The target was an F5/8 type C domain-containing protein from Scleractinia.

Target sequence: MQSGKIRDNQLTASSHAKHFEAFKARLHGQSCWRSVQNDTGEFLEINFSSQKTYVNGISTQGDPQADNWTQQYYVAYYWGSVWKNLTQAYIEDVKIFQGNWDRTSTIIHPLEQRFYATAVRIYPLKWHGNIALRLELYSC

Starting minibinder sequence: FFLRDAFRDRGVRELRVKDNGDILLTVPVEPGDPSGRTETVTFDRASMSDEVYEEILAEARRLLQ

In silico complex, binder last:
Amino acid sequence: MQSGKIRDNQLTASSHAKHFEAFKARLHGQSCWRSVQNDTGEFLEINFSSQKTYVNGISTQGDPQADNWTQQYYVAYYWGSVWKNLTQAYIEDVKIFQGNWDRTSTIIHPLEQRFYATAVRIYPLKWHGNIALRLELYSC
Amino acid sequence: FFLRDAFRDRGVRELRVKDNGDILLTVPVEPGDPSGRTETVTFDRASMSDEVYEEILAEARRLLQ
């Protein structure tokens, strides 16, 4: 994903605050995605346009302009015509990712449970200030 | 070979391991970036198994410029 750069039409969200649209969630960008409300169930989605993609890593950043960042999140992916939650290796529990603790750090997670998907969603669970994300996905 | 796949052709400009075990890698923003811009990514030690941690650290050392 990073080498091909996420295109604007590949990013969507459950909602967005004014001026914080999903397409602004590119890693290292000058803005970010923010949801309209700070609720669990909000998500940022990356769509690979039906292209099968083998995802092996995720990185995140917070809001570059204000003290807003996502502290924990979980991941869902679309494969086999259903959405699945990414689970921890060898167990069925949903994997909870430790995300960001400041505006600017890039927190990267190599995945132990790699997956094929045509779309991925990031669901914030805990945050400082407002839900805010910049995002990159890594693939093989 | 996560680092090779994620950062192909960029190499590792700087590797730092903090006292808490977090791994900080500084890499070029893009391959051949004429500006010389870099980014630093952080691997949270607590979020990795010992096996993944050692693999990332060993691979980072092999890619260090």
């Amino acid at each position: 994903m990073q080498s091909g750069k996420i295109r604007d039409n590949q990013l969507t969200a459950s909602s967005h605050a004014k001026h914080f649209e999903a397409f602004k969630a590119r890693l290292h960008g000058q803005s970010c995605w923010r949801s309209v409300q700070n609720d669990t169930g909000e998500f940022l989605e990356i769509n690979f346009s039906s292209q099968k993609t083998y995802v092996n890593g995720i990185s995140t950043q917070g809001d570059p302009q204000a003290d807003n960042w996502t502290q924990q999140y979980y991941v869902a992916y679309y494969w086999g015509s259903v959405w699945k939650n990414l689970t921890q290796a060898y167990i069925e529990d949903v994997k909870i990712f430790q995300g960001n603790w400041d505006r600017t750090s890039t927190i990267i997670h190599p995945l132990e449970q790699r997956f094929y998907a045509t779309a991925v969603r990031i669901y914030p669970l805990k945050w400082h200030g407002n839900i805010a994300l910049r995002l990159e996905l890594y693939s093989c | 070979f996560f680092l090779r796949d994620a950062f192909r052709d960029r190499g590792v400009r700087e590797l730092r391991v903090k006292d808490n075990g977090d791994i900080l890698l500084t890499v070029p923003v893009e391959p051949g970036d004429p500006s010389g811009r870099t980014e630093t990514v952080t691997f949270d030690r607590a979020s990795m198994s010992d096996e993944v941690y050692e693999e990332i650290l060993a691979e980072a050392r092999r890619l260090l410029q």

All structures and binding effects described here were predicted by computation, and none was measured in the laboratory.

The first step was Val52→Ala, which in silico should lower affinity for the target sharply. Val52, in the binder's second helix, had rested against the target's Glu112. With alanine, the binder could not be placed reliably on the target. Valine's branched side chain may have covered the nonpolar stem of the glutamate in a way that a lone methyl group could not. The starting design remained the incumbent, the best design so far.

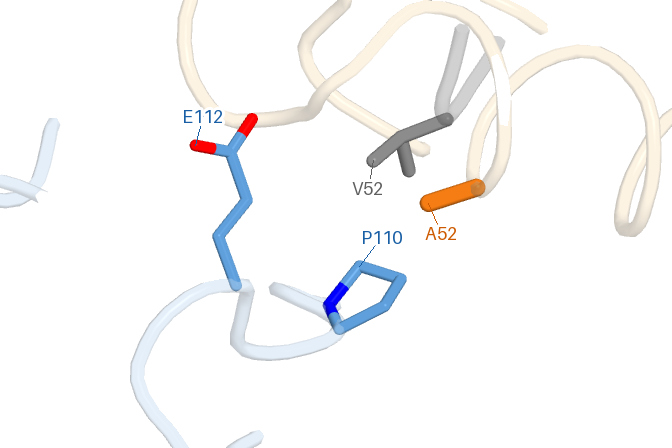
Val52→Ala beside the target's Pro110 and Glu112, with the old side chain gray, the new one orange and target residues blue. In every panel, a dashed line is a polar contact in that particular model; the text follows the consensus of the predictions, so the two can differ.

Carrying Glu39→Gly, the binder was predicted to bind far worse than the incumbent. Glu39, in the binder's third strand, had both hydrogen-bonded to the target's His28 and lain against it. The variant yielded no trustworthy complex. Glycine has no side chain to make either contact, and its flexibility could also have loosened the strand.

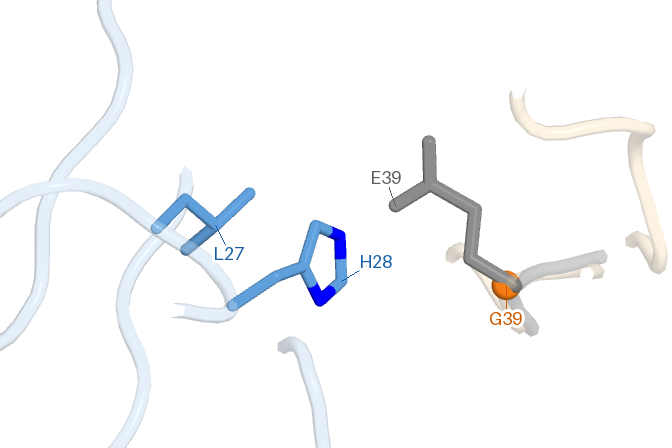
Glu39→Gly, overlaid on the earlier pose, with the target's Leu27 and His28.

When introduced into the binder's first helix, Ala6→Gly severely impaired modelled binding. The methyl group of Ala6 had touched the target's Tyr138, and without it the binding arrangement became uncertain. Glycine may have cost both this small hydrophobic contact and some stability, since it supports a helix much less well than alanine.

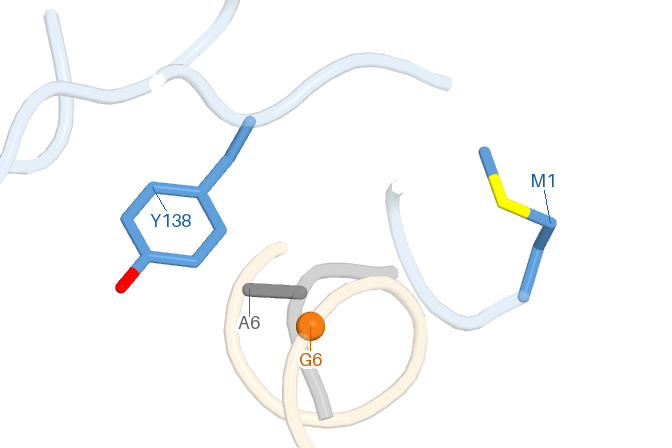
Ala6→Gly near the target's Met1 and Tyr138.

The computed verdict on Ser49→Tyr was greatly reduced binding. Ser49, in the loop before the binder's second helix, had hydrogen-bonded to the target's Glu112, with both backbone and side chain involved. Tyrosine still leaned against Glu112, but the hydrogen bonds were gone. Although it also has a hydroxyl, that group sits at the far end of a ring, probably too far out to take over serine's role.

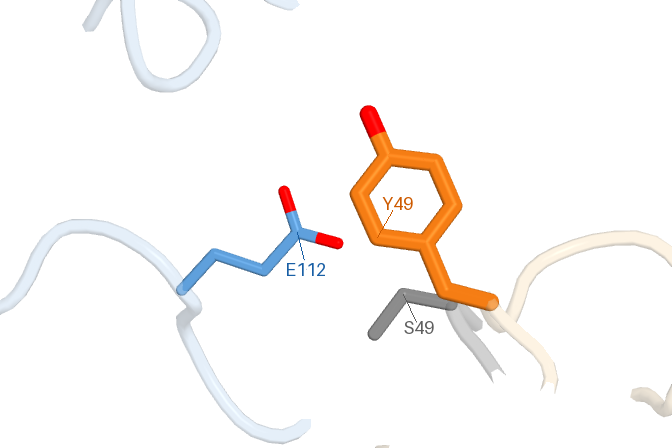
Ser49→Tyr beside the target's Glu112.

Our calculations indicated that Ala6→Leu strongly disfavored complex formation. Where the binder's alanine had met the target's Tyr138, leucine left no dependable picture of the interface. Leucine suits helices well, so crowding was the likelier problem. Together with the glycine result, this suggested a space with room for a methyl group and little more.

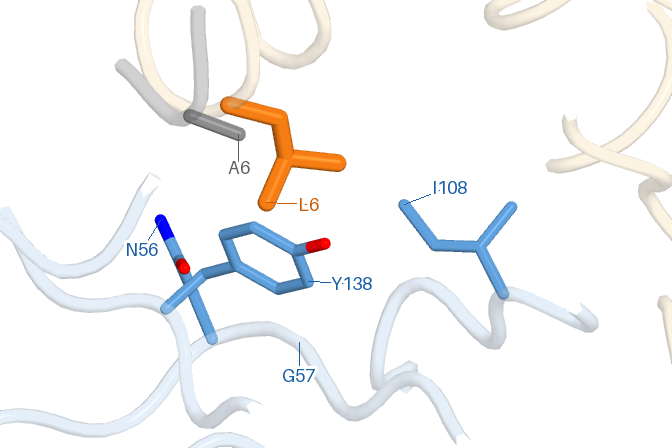
Ala6→Leu among the target's Asn56, Gly57, Ile108 and Tyr138.

The Thr42→Val variant's predicted affinity decreased steeply. Thr42, in the binder's third strand, had nestled against the target's Trp101 and Ile107 while its backbone hydrogen-bonded to that of the target's Thr106 and Ile108, as neighboring strands do in a sheet. The variant could not be positioned with confidence. Valine has nearly the same shape and favors strands, so the missing hydroxyl may have mattered, though the contacts did not show how.

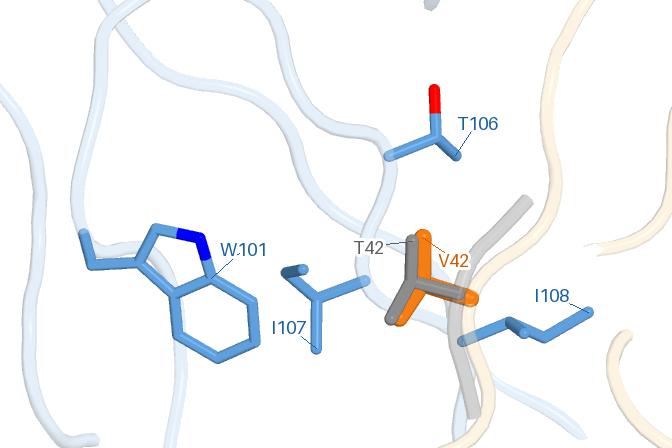
Thr42→Val, overlaid on the earlier pose, with the target's Trp101, Thr106, Ile107 and Ile108.

In silico, Phe2→Leu should weaken binding considerably. From the binder's first helix, Phe2 had spread across the target's Asn56, Gly57, Ile108, Pro110 and Tyr138. With leucine, no reliable binding mode emerged. A glycine on a target's surface leaves room for a flat ring to lie close to the backbone, and the smaller, branched leucine probably could not cover this patch as well.

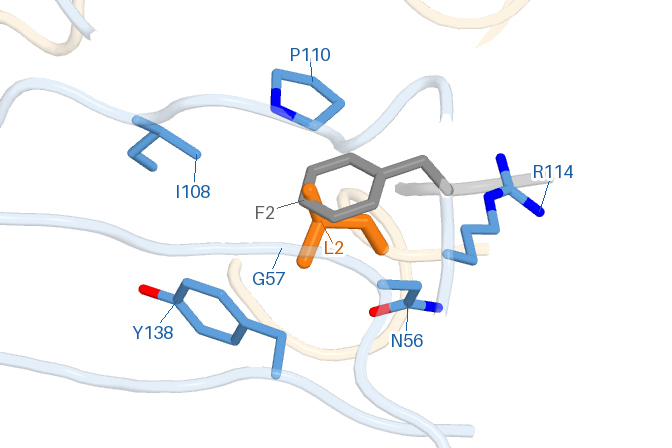
Phe2→Leu with the target's Asn56, Gly57, Ile108, Pro110, Arg114 and Tyr138.

With Leu63→Arg, near the end of its second helix, the binder was expected to bind much worse than the incumbent. Neither residue made lasting contact with the target, yet the binder shifted. Its Phe2 left the target's Asn56 and Gly57, and its Ala6 left Tyr138. In exchange, the binder's Asp5 met Tyr138, its Arg8 met His28, and its Thr40 formed a backbone hydrogen bond with Thr106. These gains apparently did not compensate. Replacing a hydrophobic residue with a charged one may have disturbed the binder's own packing.

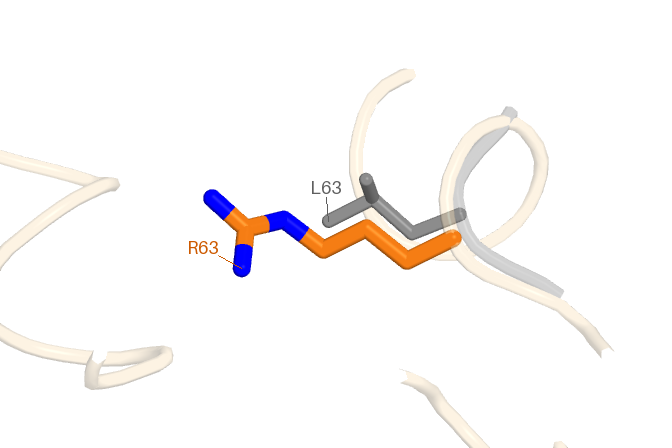
Leu63→Arg, with the old binder overlaid on the new pose and no target residue near enough to draw.

Once placed in the binder's third strand, Phe43→Ile badly impaired predicted binding. Phe43 had lain over the target's Ile108 and Pro110, whereas the variant's position on the target was unresolved. Aromatic rings stack well against proline, and isoleucine, though also hydrophobic, lacks that flat face.

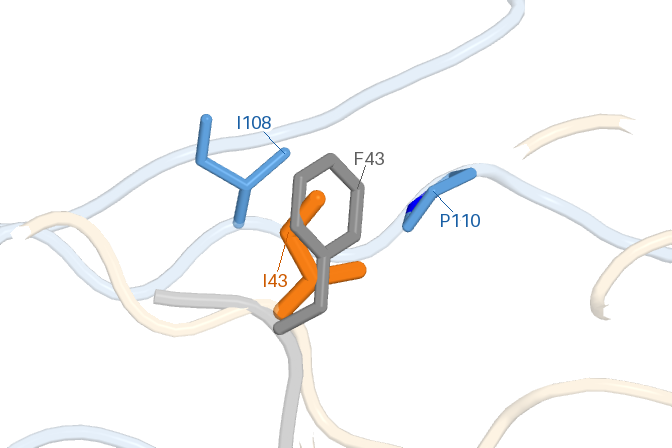
Phe43→Ile beside the target's Ile108 and Pro110.

For Phe7→Val, the computed verdict was a large loss of binding. Phe7 had reached from the binder's first helix to the target's Ile108, and with valine the calculation gave no credible complex. Valine was probably too short to span that distance, and its branching close to the backbone also suits helices poorly.

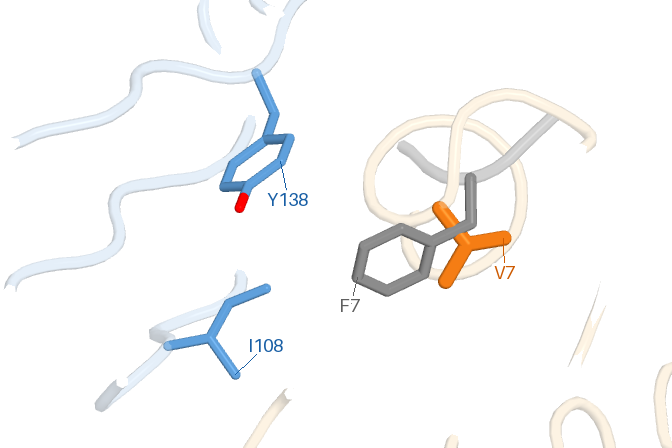
Phe7→Val, overlaid on the earlier pose, with the target's Ile108 and Tyr138.

The calculations indicated that Met48→Tyr heavily disfavored the complex. Met48, in the binder's loop before the second helix, had only grazed the target's Pro110 and Glu112. With tyrosine, the bound arrangement could no longer be established. So light a contact hardly explained the loss, but a rigid ring may not have fitted where flexible methionine did.

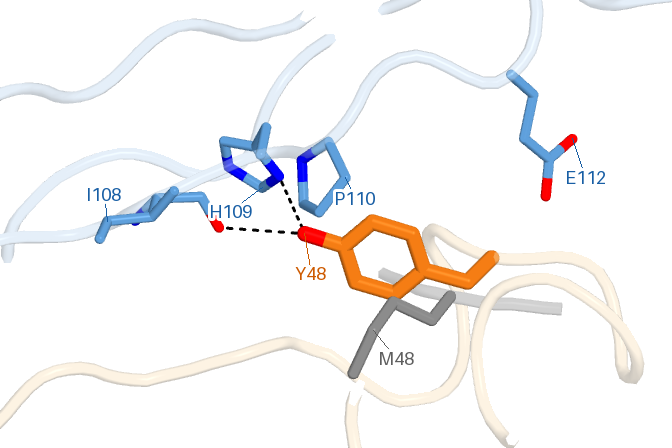
Met48→Tyr near the target's Ile108, His109, Pro110 and Glu112.

The Glu30→Thr variant's modelled affinity was roughly maintained. Glu30, in a binder loop, had formed a salt bridge with the target's Lys5, while the short, neutral threonine made no persistent contact. Salt bridges exposed to water often contribute little, which may have been the case here. With no clear gain, the substitution was not kept.

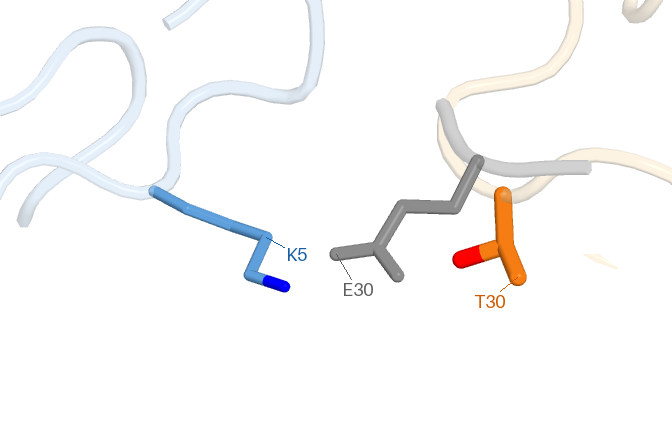
Glu30→Thr with the target's Lys5.

In silico, Ile56→Thr should reduce affinity, though less drastically than the earlier harmful substitutions. Ile56, in the binder's second helix, had pressed against the target's Pro110, which threonine only brushed. The smaller, more polar side chain presumably left the nonpolar proline ring less well covered. The starting design was still the incumbent.

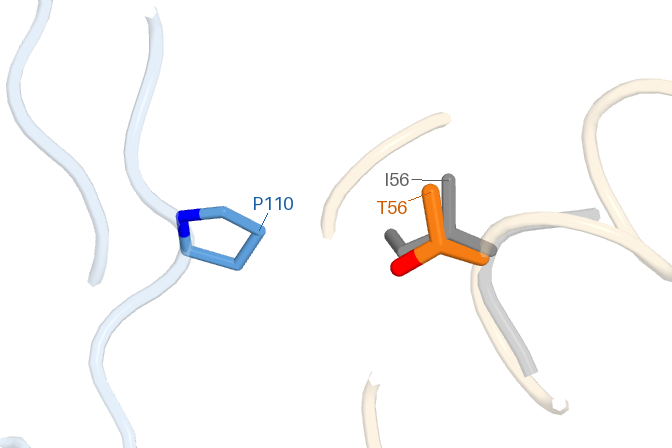
Ile56→Thr beside the target's Pro110.

Bearing Asp44→Ala, the binder was predicted to bind better than the incumbent. Asp44, in the loop just after the binder's third strand, had made only glancing contact with the target's Gln98. Alanine instead settled against the target's Trp101. A methyl group suits the face of an indole ring, and removing a carboxylate that had no strong partner on the target may have lowered the cost of shedding water. This variant became the incumbent.

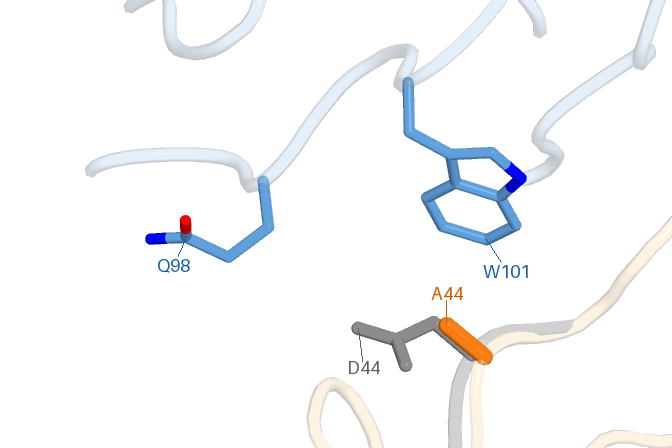
Asp44→Ala near the target's Gln98 and Trp101.

When introduced again, now alongside Ala44, Phe43→Ile greatly impaired computed binding. This time isoleucine could be seen contacting the target's Ile108 and Pro110, as phenylalanine had, but the binder moved. Its Ala44 gained a backbone hydrogen bond with Ile108, while its Asp5 lost contact with the target's Cys140 and its Glu39 no longer rested against His28. Both attempts suggested that the ring's shape helped seat the binder, and that touching the same partners was not enough.

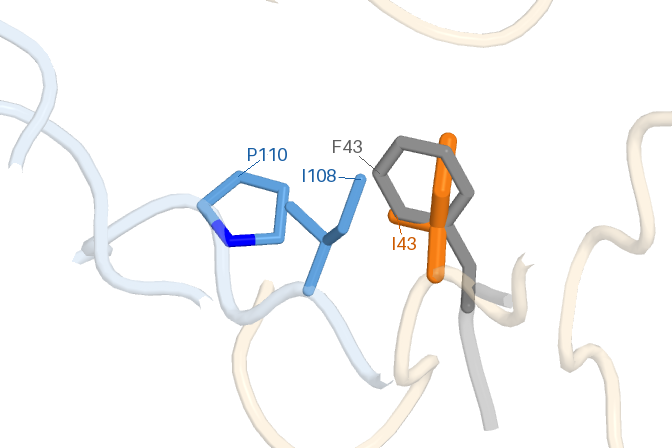
Phe43→Ile in the Ala44 design, with the target's Ile108 and Pro110.

The predicted verdict on Glu51→Arg was essentially unchanged binding. Glu51, in the binder's second helix, had no regular partner on the target, and arginine only skimmed the target's Glu112. The charges were complementary, but no salt bridge formed, which may explain the lack of benefit. The incumbent kept Glu51.

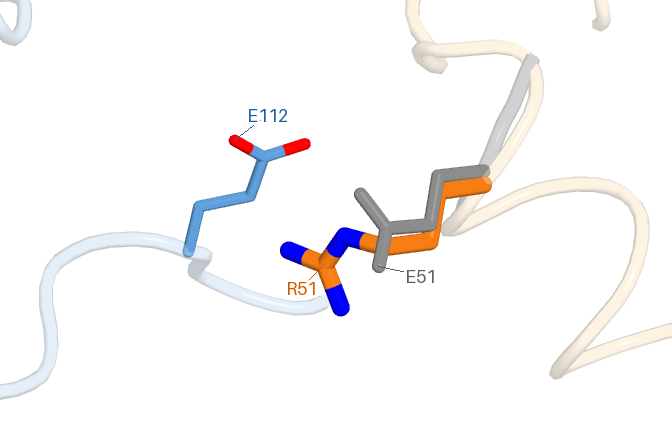
Glu51→Arg near the target's Glu112.

Our calculations indicated that Pro28→Ala favored complex formation. Neither proline nor alanine at this position in the binder's second strand held any steady contact with the target, so the contacts did not explain the gain. Alanine restores a backbone NH group and relaxes proline's constraint on the chain, which might have helped the binder adopt its bound shape. The substitution was kept.

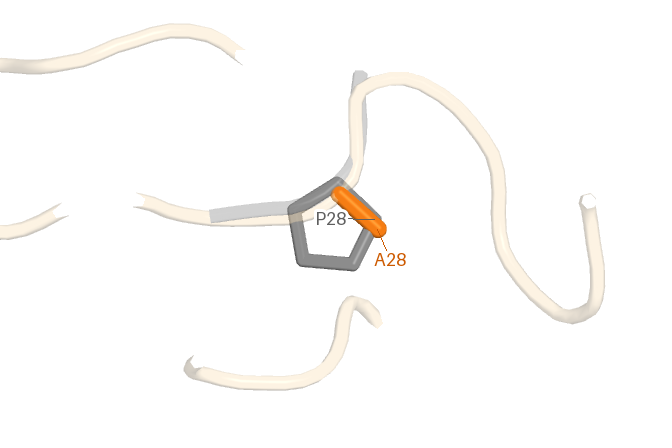
Pro28→Ala, with no target residue near enough to draw.

The best design overall combined Asp44→Ala and Pro28→Ala. It was predicted to bind far better than the starting design, and its interface was modelled with confidence. In that complex, the binder's Arg8 also hydrogen-bonded to the backbone of the target's Ser139, and the Glu30 salt bridge was absent.

Final minibinder sequence: FFLRDAFRDRGVRELRVKDNGDILLTVAVEPGDPSGRTETVTFARASMSDEVYEEILAEARRLLQ

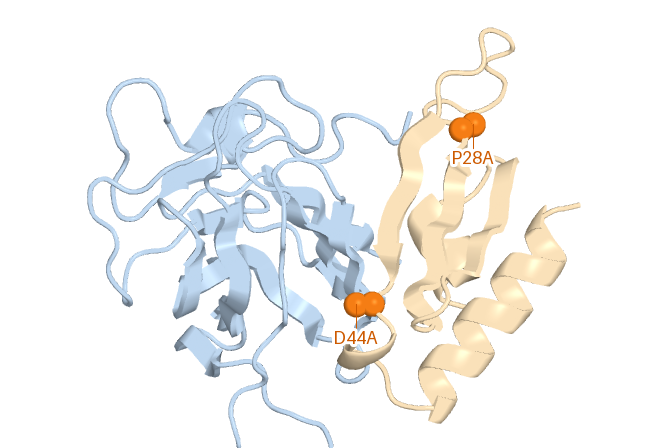
The whole final complex, with the target pale blue, the binder pale orange and the substituted side chains at positions 28 and 44 as orange spheres.

Taken together, the predictions favored a binder that paired its backbone with the target's Thr106 to Ile108 strand and covered the hydrophobic surface around Ile108 and Pro110. That called for aromatic rings at binder positions 2 and 43 and a sizeable nonpolar residue at 56. Phenylalanine was also preferred at 7, although its contact with the target did not persist in the final complex. Small side chains did best at binder position 6, against Tyr138, and 44, against Trp101, with alanine favored at both. The polar preferences were Glu39 for the target's His28, Thr42 in the paired strand, and Ser49 for the target's Glu112, with Val52 alongside.

The predictions argued against shrinking the hydrophobic anchors, putting glycine at binder position 6 or 39, or adding bulk at 6, 48 or 49. Charge pairing with the target's Lys5 seemed dispensable, and an arginine merely close to Glu112 brought no clear gain. Away from the interface, they favored keeping leucine over arginine at binder position 63 and choosing alanine over proline at 28.